Nanobody mutations against a Bacillus glutaredoxin family protein

The target was a glutaredoxin family protein from Bacillus.

Target sequence: MFDEFIVYINPDCNPCKMLKSWLDKQGITYVEKDIINDKQAAREFMSMGLNFTPYSQIIVKGIKYDVVGADVMKITDILRFSDGGTDEY

Starting nanobody, numbered sequentially along the chain: QVQLVESGGGLVQPGGSLRLSCAASGFTIPPFRMGWYRQAPGKQRELVARFYIFLIADYADSVKGRFTISGDNAKNTVYLQMNSLKPEDTAVYYCNARTRKGGNLNDFDDYWGQGTQVTVSS

In silico complex, binder last:
Amino acid sequence: MFDEFIVYINPDCNPCKMLKSWLDKQGITYVEKDIINDKQAAREFMSMGLNFTPYSQIIVKGIKYDVVGADVMKITDILRFSDGGTDEY
Amino acid sequence: QVQLVESGGGLVQPGGSLRLSCAASGFTIPPFRMGWYRQAPGKQRELVARFYIFLIADYADSVKGRFTISGDNAKNTVYLQMNSLKPEDTAVYYCNARTRKGGNLNDFDDYWGQGTQVTVSS
């Protein structure tokens, strides 16, 4: 019950729009943090020393993963790990 | 109502090829994972190939280099191209789809097709 998907976005960035659309299509619940219009989100983003949006923090089975950019391949690989990575029969 | 319909099975000679299809319908949330499993008489069902979000594939070691999973995201359909078939590939091949329950990253439902027979024999 501790899984999280947090996405830091700039609302005018095309990769941000693409990532959100992709996540919505997959039925993934995520928390959007707008670094332009939300001062707390901006502070969090700046404290991480990153220059790129979108930026995702994903917690699956108590392990935190960071993804820079709209890297749907890396996100899929992280989510594949949550599937147990083994036989479930 | 969720349905998975396999097709493309049949009888083929060793060294031959077959292409399986699995068409998925009735999902309100697109499948997170679709894949192929197989079961030979007297054996446990085993993984053949998995396809995550139509992006990342996993294969059983016994089929690597011979089988390729692919898909058509717009049709929620996956395919299994089976080349260089061997008698030990003889089995009923089942389609599986795993979908998220309520958007949770770690809560899933599994769905199974009724299977299609693949027989590799002289």

All structures and changes in binding described here came from computation, and none was measured.

The first mutant, p.Ile53Asn with p.Asp107Ser, gave a large predicted loss against the starting design. Ile53, in the binder's CDR2, had rested against target Trp22, Gln26 and Thr76, while Asp107 in CDR3 had no lasting contact. The mutant could not be placed reliably on the target. A polar amide may have suited the surface around Trp22 poorly, but the two mutations were not tested separately.

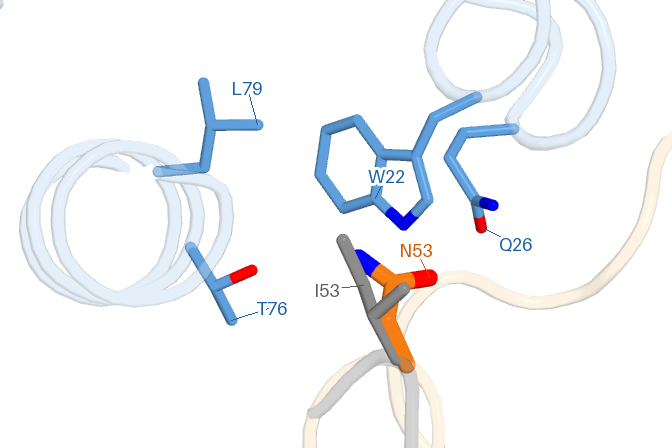
p.Ile53Asn overlaid on the earlier pose, with the old side chain gray, the new one orange, and target Trp22, Gln26, Thr76 and Leu79 blue. These views use one predicted model apiece and draw its polar contacts as dashes; the text counts only contacts that most of the models share.

Combining p.Pro30Asp with p.Leu55Phe also brought a large predicted loss. Binder Pro30 in CDR1 had only grazed target Lys25, and Leu55 in CDR2 had lain against Met73 and Thr76 on a target helix. No dependable binding mode emerged. The phenyl ring may have crowded the helix, or removing proline may have loosened CDR1.

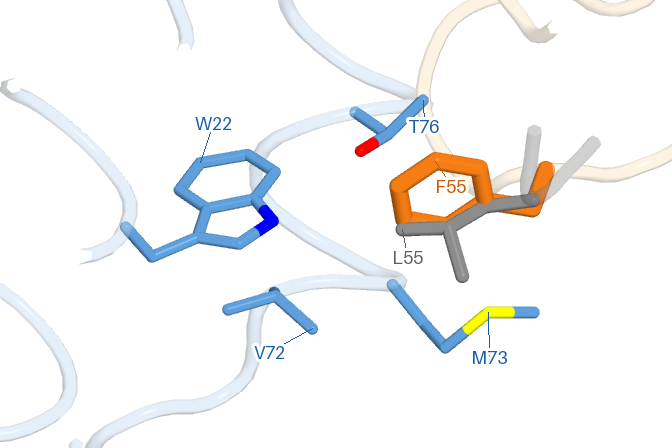
p.Leu55Phe overlaid on the earlier pose, near target Trp22, Val72, Met73 and Thr76.

The pair p.Arg50Lys and p.Ile53Ala, both in CDR2, produced a large predicted gain. Lys50 kept the salt bridge that arginine had made with target Asp87 and also packed against that residue. Ala53 only brushed target Trp22, Gln26 and Thr76, where isoleucine had made fuller contact. Lysine may have fitted the acidic loop better, or the smaller alanine may have let CDR2 settle more comfortably, so neither could take the credit alone. Both were carried forward in the working design.

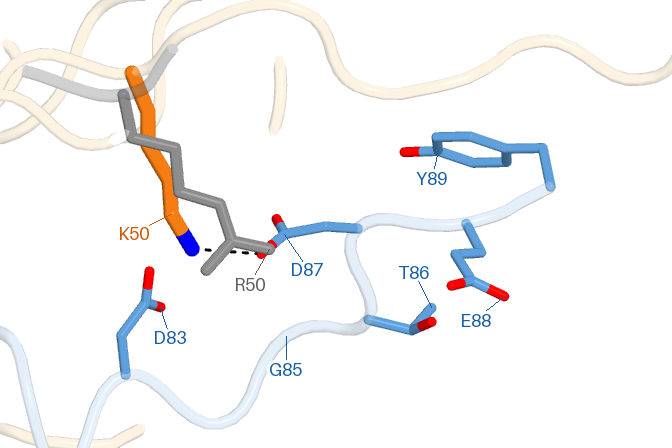
p.Arg50Lys beside target Asp83, Thr86, Asp87 and Glu88.

With p.Tyr52Ile and p.Gly103Asp, the result was a large predicted loss relative to the new working design. Binder Tyr52 in CDR2 had lain against target Arg80 and Asp83 and hydrogen-bonded to the latter. Gly103 in CDR3 had shared a backbone hydrogen bond with target Thr29. The mutant's placement was uncertain. Isoleucine lacks tyrosine's flat ring and hydroxyl, and aspartate allows fewer backbone shapes than glycine, so either mutation could have been responsible.

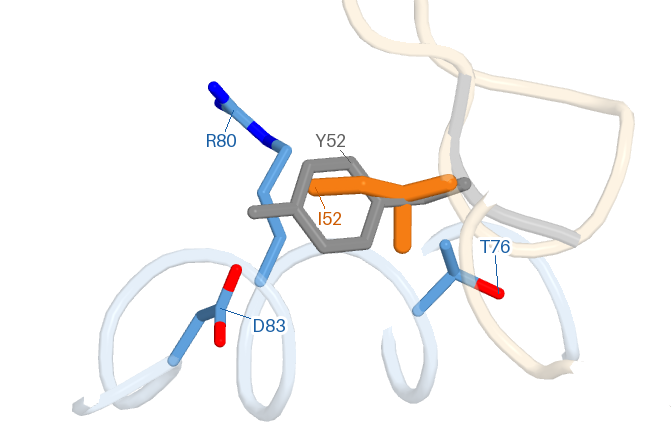
p.Tyr52Ile superimposed on the earlier pose, with target Thr76, Arg80 and Asp83.

On its own, p.Arg98Ala caused a large predicted loss. Arg98 in the binder's CDR3 had formed a salt bridge with target Asp83, and without it no convincing complex was modelled. Alanine has neither the charge nor the reach to meet that carboxylate, which suggested that the ion pair helped anchor the nanobody.

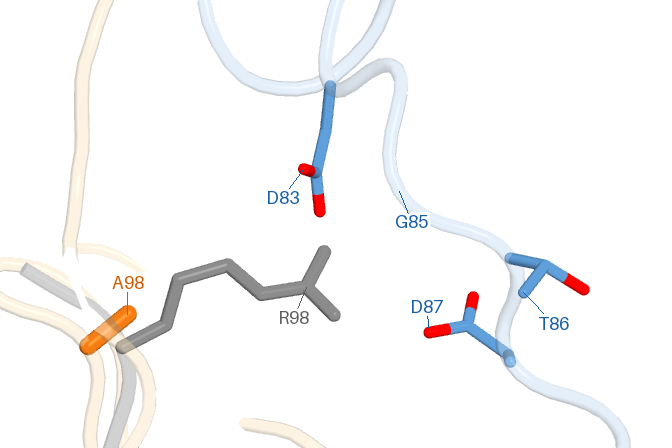
p.Arg98Ala set on the earlier pose, near target Asp83, Thr86 and Asp87.

The mutant p.Arg100Tyr showed a predicted loss. Arg100 in CDR3 had donated a hydrogen bond to the backbone of target Gln26 and leaned on Ile28. Tyrosine instead touched and hydrogen-bonded to target Asp83. Binder Phe32 picked up contact with target Thr76, but binder Gly103 lost its backbone bond to Thr29, and binder Leu105 came away from Asp3 and Ile28. The new contacts apparently did not make up for CDR3's reduced hold on the target's N-terminal region.

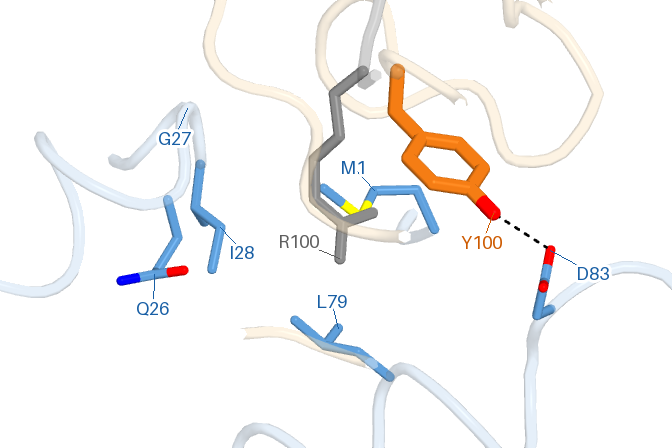
p.Arg100Tyr among target Gln26, Gly27, Ile28, Leu79 and Asp83.

Introducing p.Ile56Phe led to a large predicted loss. Ile56 in CDR2 had nestled among target Met73, Thr76, Asp77 and Arg80, along one face of a helix. With phenylalanine there, the nanobody had no well-defined position. Both residues are hydrophobic, so shape was the likelier problem: a long, rigid ring probably could not sit where the compact branched chain had.

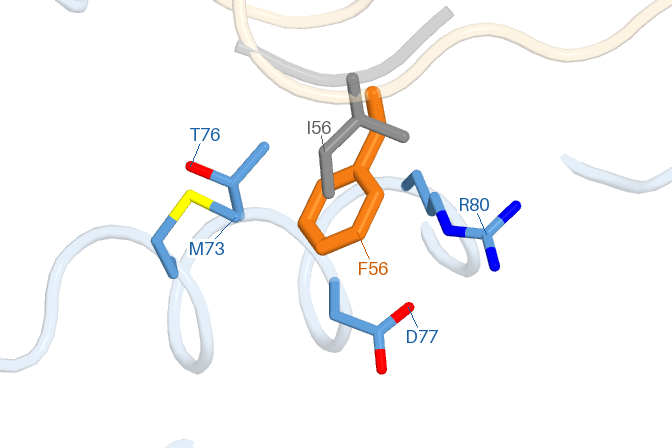
p.Ile56Phe with target Met73, Thr76, Asp77 and Arg80.

Next came p.Tyr52Arg with p.Asp110Glu, and a large predicted loss. Binder Asp110 in CDR3 had no persistent partner, whereas Tyr52 had engaged target Arg80 and Asp83. The modelled complex was too uncertain to show new contacts. Arginine removed the aromatic ring and put a positive charge near Arg80, a plausible cause, although an effect of the conservative mutation at 110 was not excluded.

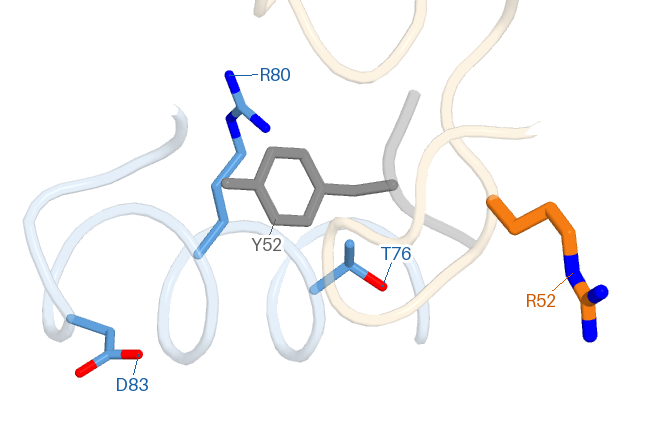
p.Tyr52Arg next to target Thr76, Arg80 and Asp83.

For the charge reversal p.Arg98Glu, the predicted loss was large. A carboxylate replaced the binder group that had paired with target Asp83, and no reliable arrangement was found. Glutamate would be expected to repel this acidic patch. Since alanine had also fared badly, however, the missing arginine could have been explanation enough.

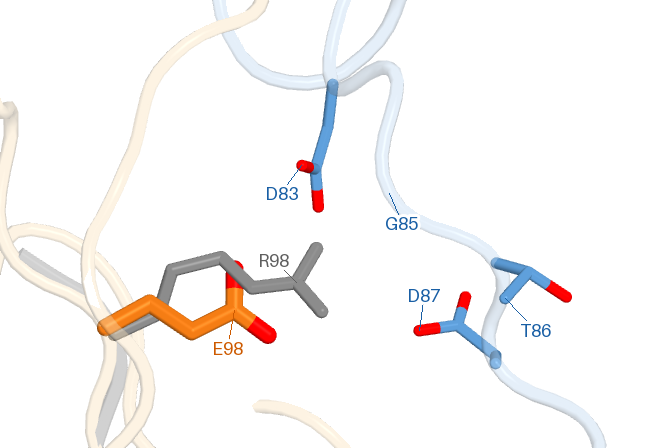
p.Arg98Glu overlaid on the earlier pose, with target Asp83, Thr86 and Asp87.

The single mutation p.Tyr52Trp yielded a predicted gain. Trp52 still lay against target Arg80 and Asp83, though without tyrosine's hydrogen bond. In CDR3, binder Asn104 gained a hydrogen bond to the backbone of target Asp3, and the backbone of binder Leu105 also bonded to Asp3. Meanwhile, binder Gly103 lost its bond to target Thr29, and Leu105 its contact with target Leu79. Taken with the isoleucine and arginine mutants, this suggested that an aromatic face mattered more at position 52 than the hydroxyl, although the altered CDR3 contacts may have contributed. Trp52 joined Lys50 and Ala53 in the working design.

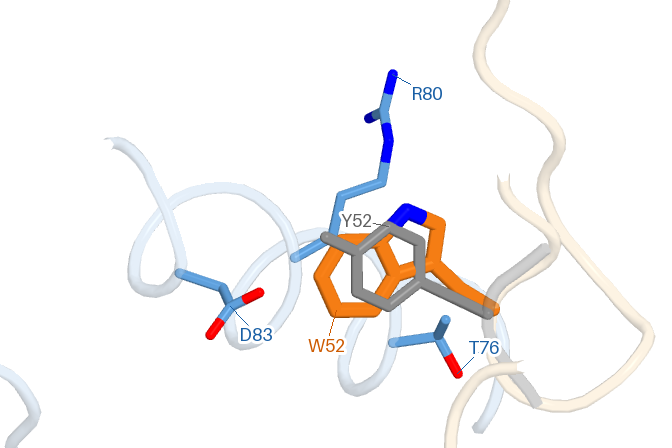
p.Tyr52Trp alongside target Thr76, Arg80 and Asp83.

Against that working design, p.Arg100Trp with p.Asn104Ala gave a large predicted loss. Binder Arg100 had hydrogen-bonded to the backbone of target Gln26 and lain along Gly27 and Ile28, all of which tryptophan merely skimmed. Ala104 kept neither the hydrogen bond nor the packing of Asn104 with target Asp3. Binder Leu105 gained contact with target Phe2 but lost its backbone bond to Asp3. Both mutations removed polar links to the target's backbone, and both may have contributed.

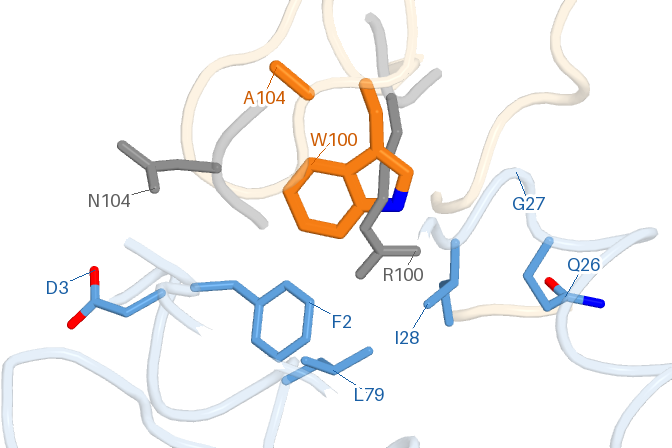
p.Arg100Trp and p.Asn104Ala near target Phe2, Asp3, Gln26, Gly27 and Ile28.

When p.Ala53Val was paired with p.Phe108Asn, a large predicted loss followed. Binder Ala53 had been in only light contact with target Trp22, Gln26 and Thr76, and Phe108 in CDR3 had rested on target Thr86. The mutant found no trustworthy fit. Valine restored some branched bulk at 53, while asparagine removed a broad nonpolar surface at 108, and their effects could not be separated.

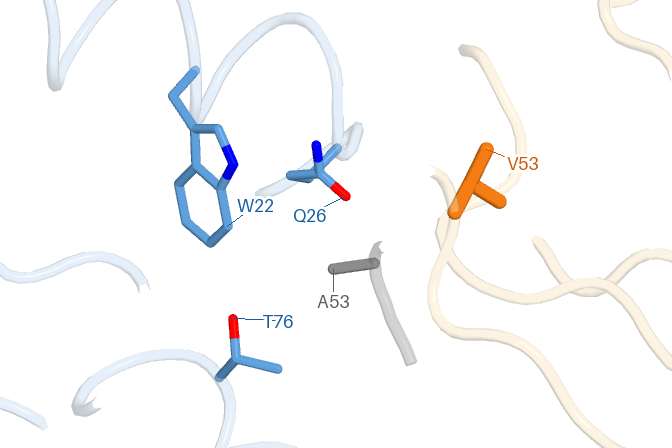
p.Ala53Val beside target Trp22, Gln26 and Thr76.

The mutation p.Asp58Tyr resulted in a large predicted loss. Asp58 in the binder's CDR2 had made a salt bridge with target Arg80, the residue also contacted by binder Trp52 and Ile56. The tyrosine mutant could not be positioned with confidence. A bulky neutral ring cannot supply that charge pairing and may also have crowded its neighbors.

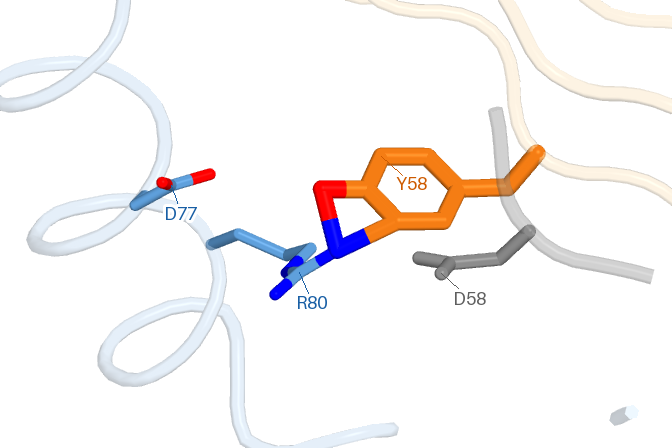
p.Asp58Tyr with target Asp77 and Arg80.

In CDR1, p.Arg33Gly came out as a large predicted loss. Binder Arg33 had formed salt bridges with target Asp83 and Asp87, spanning the end of the helix and the following loop. No clear binding mode remained with glycine. Losing these ion pairs was the simplest explanation, though added backbone flexibility may have played a part.

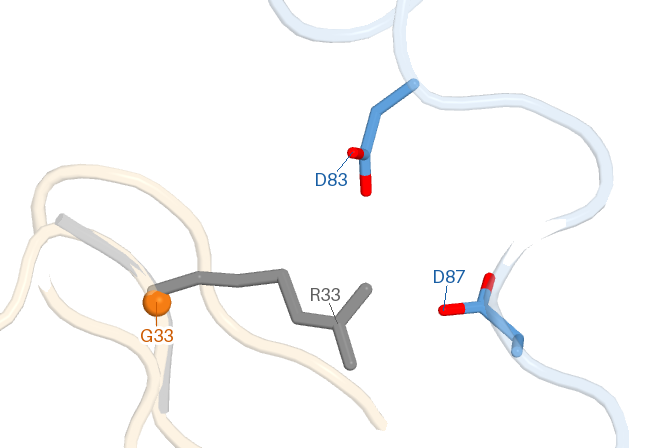
p.Arg33Gly superimposed on the earlier pose, near target Asp83 and Asp87.

Together, p.Arg33Ala and p.Arg100Ile likewise produced a large predicted loss. Alanine could not replace binder Arg33's salt bridges with target Asp83 and Asp87, nor could the isoleucine side chain donate Arg100's hydrogen bond to target Gln26. The geometry of the complex was left unresolved. Single mutations at each position had already been unfavorable, so both probably mattered.

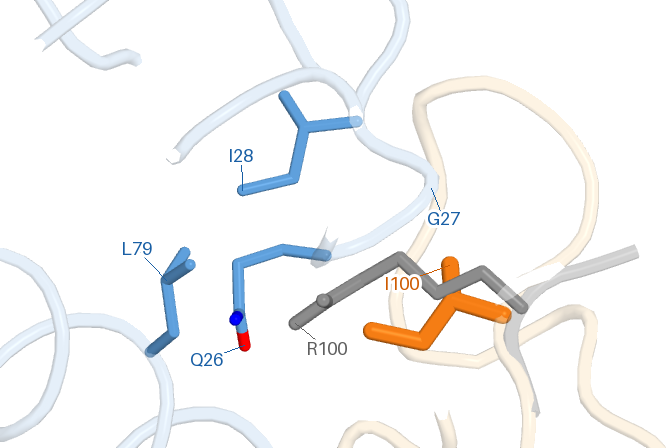
p.Arg100Ile set on the earlier pose, with target Gln26, Gly27, Ile28 and Leu79.

The mutant carrying p.Asp58Asn and p.Phe108Asn showed a large predicted loss. Binder Asn58 still reached target Arg80, but through a hydrogen bond instead of a salt bridge. Asn108 gave up phenylalanine's contact with target Thr86 and only grazed Asp83. Binder Phe32 gained contact with Asp83, while binder Asn104 and Leu105 lost their hydrogen bonds to target Asp3. The result was consistent with a need for negative charge at 58, but p.Phe108Asn had also appeared in an earlier loss and may have shared the responsibility.

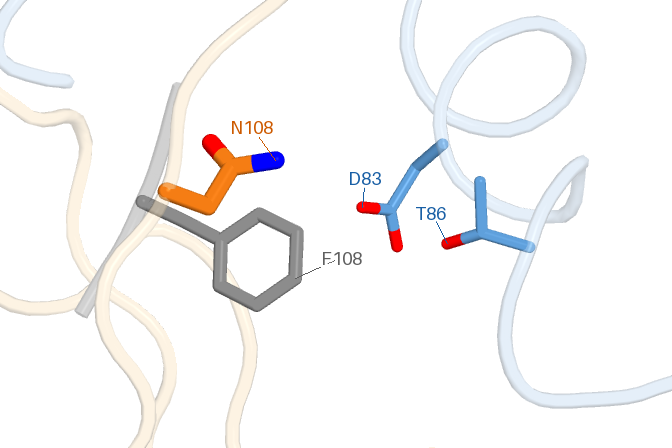
p.Phe108Asn near target Asp83 and Thr86.

The best design overall carried p.Arg50Lys, p.Tyr52Trp and p.Ile53Ala. It represented a large predicted gain over the start, and its interface was modelled with moderate confidence.

Final sequence: QVQLVESGGGLVQPGGSLRLSCAASGFTIPPFRMGWYRQAPGKQRELVAKFWAFLIADYADSVKGRFTISGDNAKNTVYLQMNSLKPEDTAVYYCNARTRKGGNLNDFDDYWGQGTQVTVSS

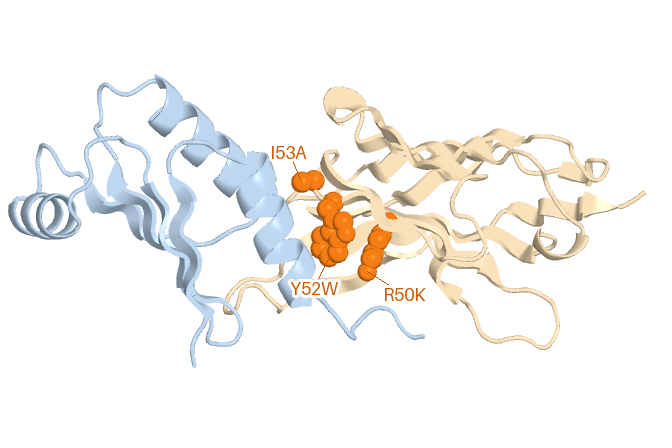
The whole final complex, with the target pale blue, the binder pale orange, and the side chains that differ from the start as orange spheres.

The predictions favored a binder that matched the charges near the target's C-terminus. Positive side chains at binder positions 33, 50 and 98 met the acidic patch of target Asp83 and Asp87, and a carboxylate at 58 paired with target Arg80. Along the target helix, they favored an aromatic residue at binder position 52, with tryptophan ahead of tyrosine, and a branched aliphatic one at 56. Support for binder Lys50, Ala53, Leu55 and Phe108 was less direct, since these positions were only mutated in pairs. In CDR3, the preferred residues offered hydrogen bonds to the target's backbone: Arg100 to Gln26 and, less certainly, Asn104 to Asp3.

The predictions argued against removing or reversing the salt-bridging charges, giving up the ring at 52, placing phenylalanine at 56 or perhaps 55, and exchanging Arg100 for an aromatic or aliphatic residue.